# A nanobody against a bacterial YbjN domain: the interface, change by change

The target is a bacterial YbjN domain-containing protein, and the sequence used here may represent one domain of it. Its binding site consists mostly of β-strands, with neighbouring loops that supply charged side chains.

Target sequence: MNPALKAVRDYLESKGIKFEETAPNTIWFSLLVPTPETQGMPNRVVSCSIRIPQAIIQTLNFTVAVMAVELTDELFEHITSFFMRYQSTELKVGRIVVQPDGSILYHYCQFLGSGGNVDRFSVAAMITTAIIEISSIYKAKDDALRVLPKPTVSHFGLA

Starting nanobody (VHH) sequence: DVQLQESGGGSVQAGGSLTLSCTASGLIFGNYRMGWYRQAPGKERELIATITYEGDTRYKDSVQGRFIITRDNTGDNTKSTVTLQMNRLKPEDTAVYYCNTYNPLEQKDTWGQGTRVTVSS

All structures and outcomes here are computed predictions, untested by experiment. Residues are numbered sequentially along each chain, without an antibody numbering scheme. Each step alters the current lead, meaning the best design so far, and is compared with it.

In the starting model, the binder's first recognition loop, CDR1, lies against target W28, F29 and S47. CDR2 reaches target R44, A68 and E70, while CDR3 meets target W28, T63 to A65 and D101.

## The central strands and their flank

Step 1 changes N to D at position 31 in CDR1 and L to D at position 105 in CDR3. The predicted interaction loses a great deal of strength against the starting design, which stays the lead. Binder N31 hydrogen-bonds to the backbone of target A65 and V66, and binder L105 rests on target W28, S47, C48 and T63 to A65. The variant cannot be placed reliably. Burying carboxylates against this largely uncharged surface is probably costly, although the two changes cannot be judged separately.

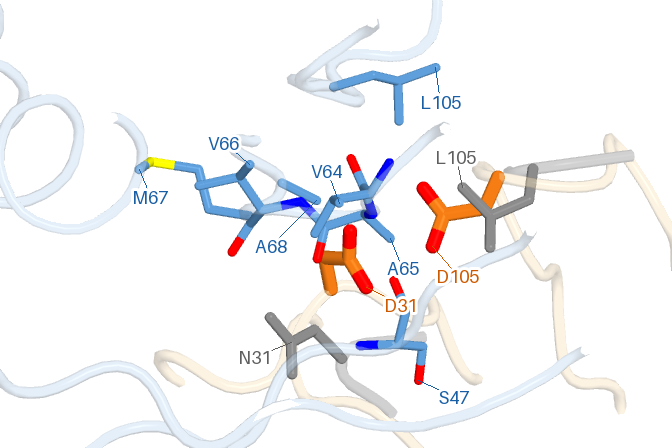
N to D at position 31 and L to D at position 105, laid onto the earlier pose near target S47, A65 and V66, with old side chains gray, new ones orange and target residues blue. Dashes in these pictures mark polar contacts in a single prediction; the description keeps to bonds found in a majority of the models.

Step 2 changes L to W at position 105, and the binder's modelled hold on the target loosens sharply. Leucine fits against the patch between target W28 and A65, whereas the tryptophan variant has no dependable binding geometry. Hydrophobic character alone seems insufficient, perhaps because the indole is too large for the space. The change is dropped.

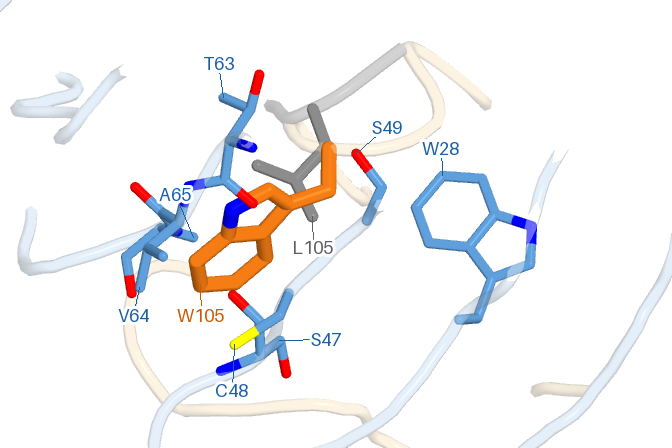
L to W at position 105, laid onto the earlier pose beside target W28, C48 and T63.

Step 3 changes L to I at position 105, and predicted binding is better, making this variant the current lead. Isoleucine keeps the contacts with target W28, T63, V64 and A65 but gives up S47 and C48. Binder P104 gains packing against target S103, while binder I28 leaves target E20 and binder G30 loses its backbone hydrogen bond to target S47. These contacts do not readily explain the gain; one possibility is that a β-branched side chain sits more comfortably against the strands.

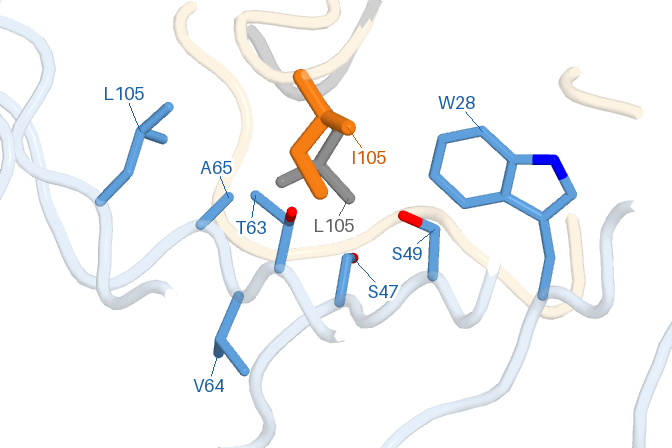
L to I at position 105, with target W28, T63, V64 and A65.

Step 4 changes L to Y at position 27 in CDR1, which is expected to give an inferior binder. Leucine lies against target K18, F19 and E20, and its backbone hydrogen-bonds to target S30. Tyrosine touches target E20 and F29 instead and lacks that bond. The larger, flat ring may be unable to settle without displacing the loop's backbone. The lead keeps L27.

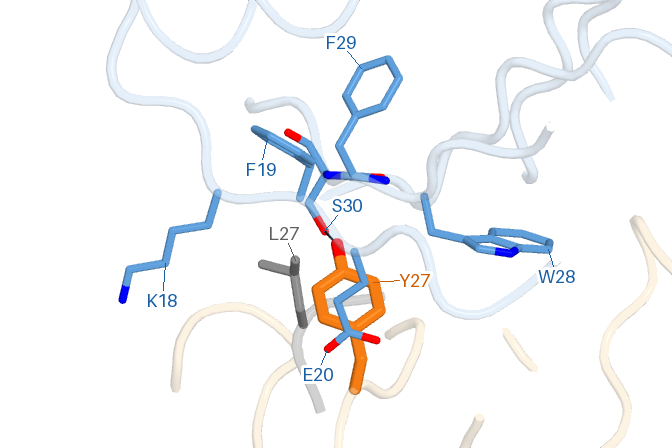
L to Y at position 27, with target K18, F19, E20, F29 and S30.

## CDR2 and target R44

Step 5 changes Y to F at position 53 in CDR2 and I to L at position 105, producing looser predicted binding than the current lead. Binder Y53 leans on target R44, but phenylalanine, lacking the hydroxyl, finds no lasting partner. Leucine recovers target S47 and C48, while binder I28 loses its backbone bond to target S47 and binder P104 leaves target S103. Undoing step 3 could account for the decline, so the phenylalanine's share is uncertain. Neither change is kept.

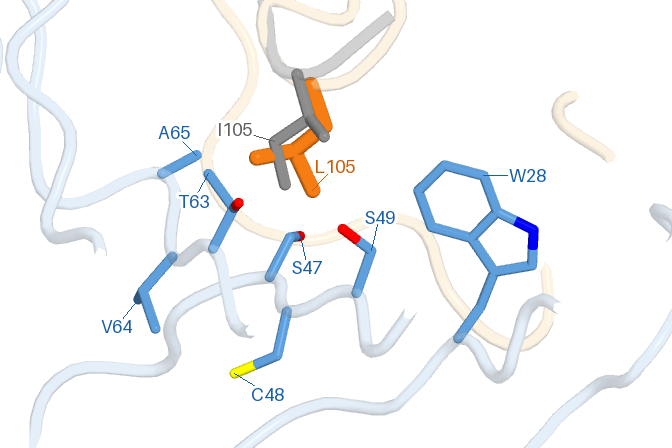
I to L at position 105, with target W28, S47, C48 and A65.

Step 6 changes E to Q at position 54 in CDR2, a predicted loss for binding. Glutamate forms a salt bridge with target R44 and touches target M67, whereas glutamine only grazes R44. The pose shifts, costing binder D1 its hydrogen bond to target E20, binder L27 its contact with target F19, and binder R33 its bond to the backbone of target D101. Because the two side chains are similar in size, the negative charge is probably what matters. E54 stays in the lead.

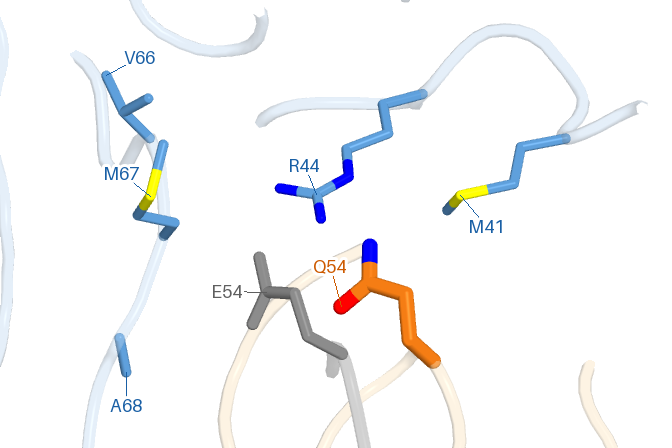
E to Q at position 54, with target R44 and M67.

## CDR1 and CDR3 along the strands

Step 7 changes N to F at position 31 and Q to N at position 107 in CDR3. The computed interaction is far weaker than that of the current lead, and both changes are discarded. Binder N31 hydrogen-bonds to target S47 and to the backbone of S47 and A65. Phenylalanine offers only packing, against target R44, V46, V66 and M67, and binder Y32 and Y53 lose their contacts. The shorter N107 gives up a faint contact with target Q99. Losing the hydrogen bonds at position 31 is a plausible cause, though this pair does not isolate it.

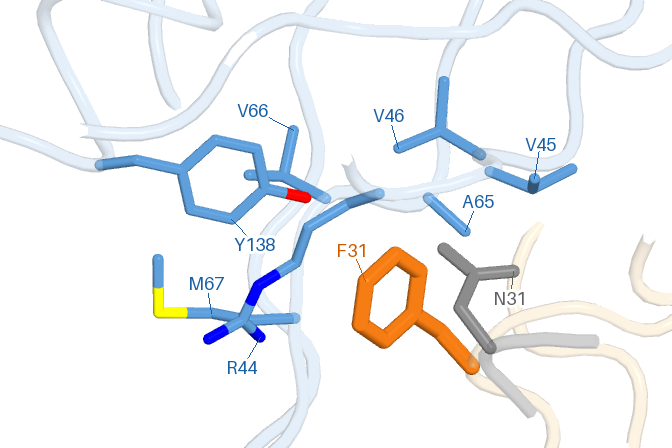
N to F at position 31, with target R44, V46, V66 and M67.

Step 8 changes G to N at position 30 in CDR1 and I to L at position 105. The predicted hold loosens greatly, so the lead is unchanged. Glycine brushes target S47, and asparagine adds only a marginal contact with target V45; leucine resumes its earlier contacts. The decline exceeds what reversing step 3 would suggest, which points to an added cost from N30, but the contacts do not show why.

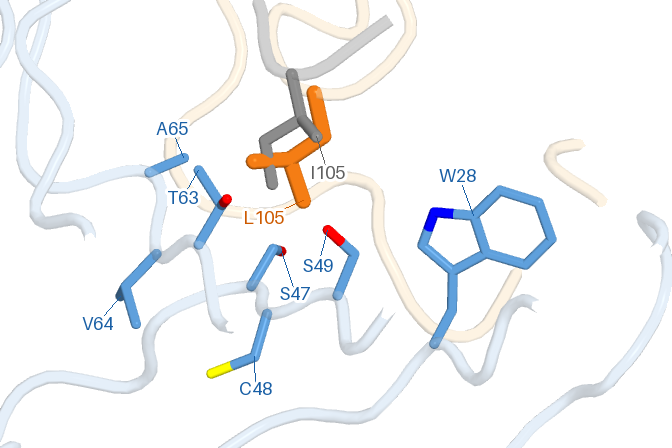
I to L at position 105, beside target W28 and the strand from T63 to A65.

Step 9 changes Y to P at position 32 in CDR1 and I to L at position 105. Modelled binding is much worse, and neither change is retained. In the lead, binder Y32 rests on target S47 and binder I105 on the central strands; the variant has no trustworthy placement. Proline removes both an aromatic ring and a backbone NH, and may distort the loop beside binder N31, compounding the cost of leucine.

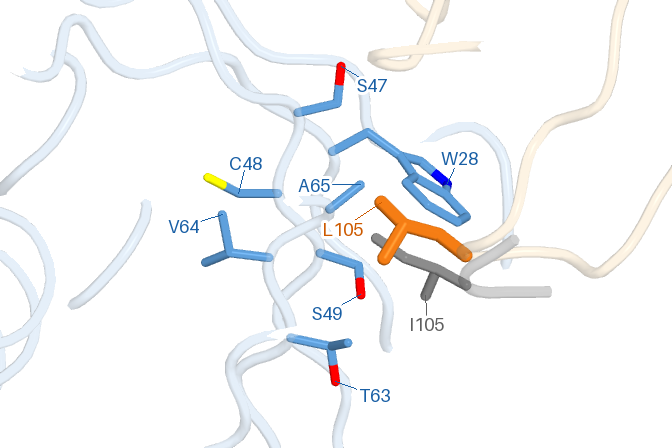
I to L at position 105, among target W28, S47, T63 and V64.

Step 10 changes Q to N at position 107 alone, and the result is predicted to be a poorer binder. Glutamine only just reaches target Q99, and asparagine, one methylene shorter, makes no persistent contact. Binder Y102 also stops packing against target D101, suggesting an indirect effect on CDR3. The lead retains Q107. Since this loss is smaller than in step 7, phenylalanine at position 31 probably adds a penalty of its own there.

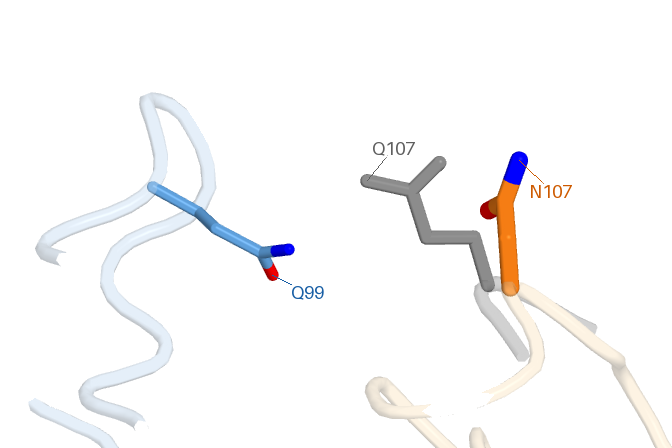
Q to N at position 107, with target Q99.

Step 11 changes P to L at position 104 in CDR3, producing far looser computed binding than the current lead. Proline contacts the target's A65, S103 and L105, and its backbone hydrogen-bonds to target Q99. Leucine reaches target A68 but loses target L105 and the Q99 bond. Binder T52 meanwhile leaves target A68, although binder G30 regains its bond to target S47. The proline ring probably holds CDR3 in a shape suited to these strands, and it is retained.

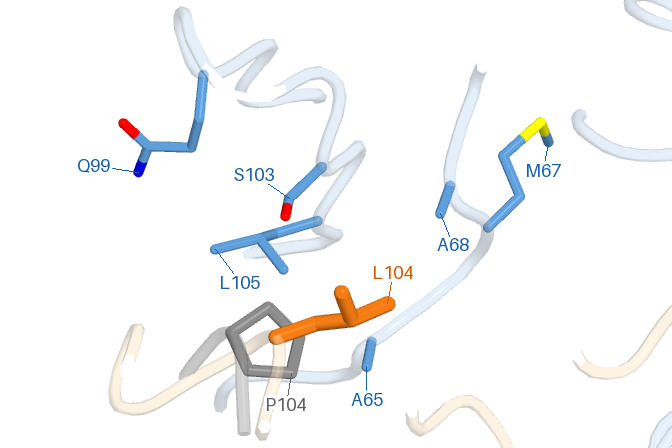
P to L at position 104, with target A65, A68, Q99, S103 and L105.

## The charged edges of the site

Step 12 changes E to S at position 54 and I to M at position 105, together a large predicted loss for binding. In the lead, binder E54 pairs with target R44 and binder I105 sits against target W28 and T63 to A65. No reliable pose emerges for the variant, which is set aside. Serine cannot form the salt bridge, consistent with step 6, and the longer, flexible methionine may fit less well, but their contributions are not separated.

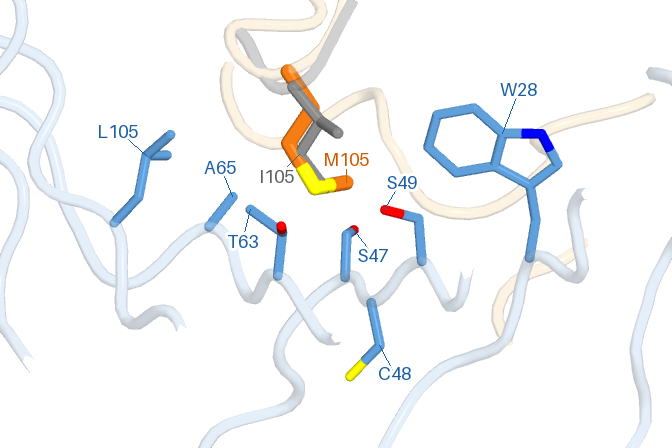
I to M at position 105, with target W28, C48, T63 and A65.

Step 13 changes Y to Q at position 53, and the modelled interaction roughly keeps the strength of the current lead. Packing against target R44 gives way to a hydrogen bond with the backbone of target V45. At target S47, binder G30 gains a backbone bond while binder Y32 loses contact. These exchanges appear to balance, and the lead continues with tyrosine.

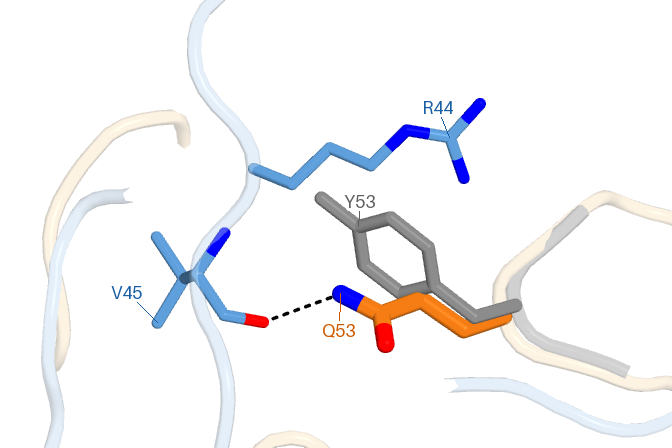
Y to Q at position 53, with target R44 and V45.

Step 14 changes T to S at position 57 in CDR2 and Y to R at position 102 in CDR3. The predicted hold tightens, and both changes enter the current lead. Serine, like threonine, only skims target E70. Arginine makes scant contact with target D101, giving up tyrosine's hydrogen bond and packing, and binder P104 leaves target S103. However, binder R33 gains a salt bridge to target D101. Removing the ring may free that carboxylate for R33, and extra positive charge may suit this acidic edge, though neither change is tested alone.

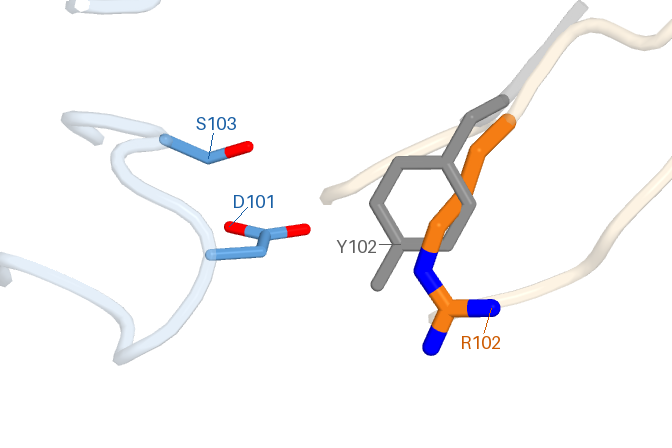
Y to R at position 102, with target D101 and S103.

## Around target S47, A65 and W28

Step 15 changes G to K at position 30 and Y to F at position 32. Computed binding is better, and the pair is carried forward as the current lead. Lysine lightly touches target V45 as well as S47, while phenylalanine keeps the contact with target S47 and adds A65. Between them, binder N31 trades a hydrogen bond to the backbone of target V66 for one to V45, and gains packing against V45 and V46. CDR1 seems to settle more closely along the strand, but the credit cannot be divided between the changes.

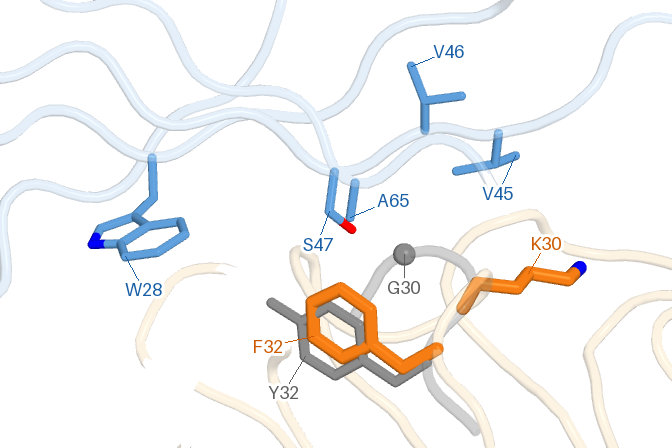
G to K at position 30 and Y to F at position 32, with target V45, V46, S47 and A65.

Step 16 changes R to N at position 33 in CDR1 and I to Y at position 105, which is expected to give a greatly inferior binder. Binder R33 forms salt bridges with target E70 and D101, and binder I105 contacts target W28, C48 and T63 to A65. The variant's position on the target is unresolved. Asparagine cannot replace the charge, and tyrosine may crowd the patch as proposed for tryptophan in step 2. Either could be responsible, and both are dropped.

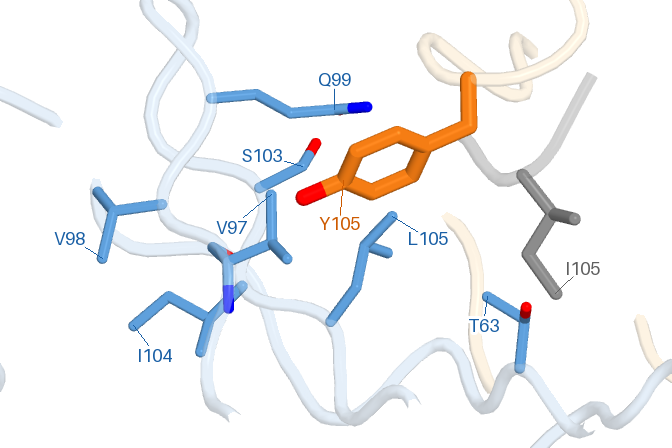
I to Y at position 105, laid onto the earlier pose near target T63, Q99, S103 and L105.

Step 17 changes N to T at position 31 and T to N at position 52 in CDR2, producing looser predicted binding than the current lead. Threonine at 31 preserves the hydrogen bond to the backbone of target A65 but loses those to target V45 and S47. Asparagine at 52 gains a bond to the backbone of target A68 and leaves target E70. New packing by binder R33, L47 and Y53 does not compensate. As in step 7, the likely cost is the loss of bonds made by the N31 amide, although position 52 may contribute. Neither change is adopted.

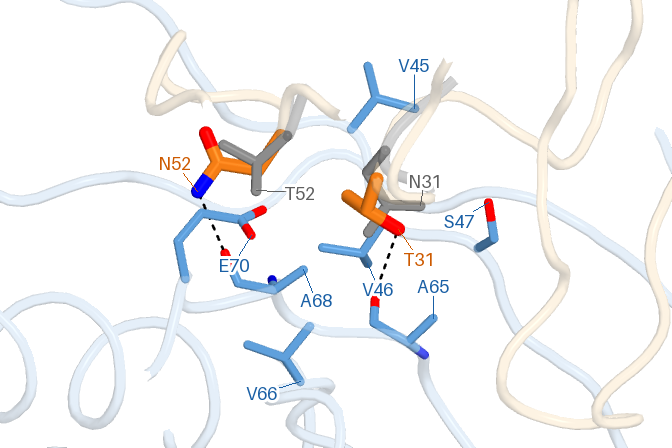
N to T at position 31 and T to N at position 52, with target V45, S47, A65, A68 and E70.

Step 18 changes N to I at position 103 in CDR3, a large loss for modelled binding, so asparagine stays. It lies against target W28, while the isoleucine variant cannot be positioned with confidence. That contact hardly explains so large an effect; asparagine may support a turn before binder P104 that a β-branched residue disfavors.

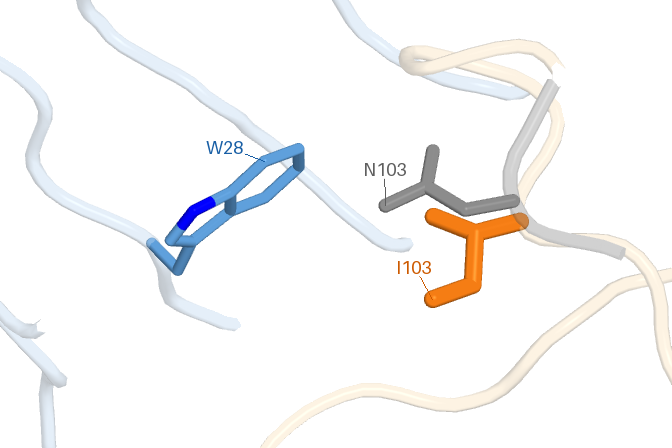
N to I at position 103, with target W28.

## The whole interface

The best design overall comes from step 15 and is predicted to bind far better than the start. It carries G to K at position 30, Y to F at position 32, T to S at position 57, Y to R at position 102 and L to I at position 105.

Final sequence: DVQLQESGGGSVQAGGSLTLSCTASGLIFKNFRMGWYRQAPGKERELIATITYEGDSRYKDSVQGRFIITRDNTGDNTKSTVTLQMNRLKPEDTAVYYCNTRNPIEQKDTWGQGTRVTVSS

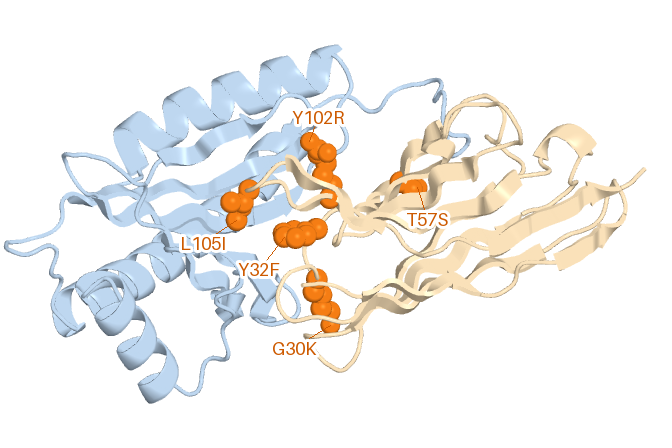
The whole final complex, with the target pale blue, the binder pale orange and side chains that differ from the start as orange spheres.

At the centre of the site, the predictions favor a compact aliphatic side chain at binder position 105, with isoleucine ahead of leucine, against target W28 and T63 to A65. They also favor keeping N103, P104 and Q107 in CDR3. In CDR1 they prefer L27 against target K18 to E20, the N31 amide bonded to the target's backbone, and an aromatic ring at position 32.

At the edges, the predictions favor complementary charges: binder E54 opposite target R44, and binder R33 opposite target E70 and D101. Binder position 53 accepts tyrosine or glutamine, while K30 with F32, and S57 with R102, are supported only as pairs. Single changes argue against tryptophan at 105, tyrosine at 27, glutamine at 54, isoleucine at 103, leucine at 104 and asparagine at 107. Paired changes argue, less directly, against replacing binder N31 or R33, and against asparagine at 30 or proline at 32.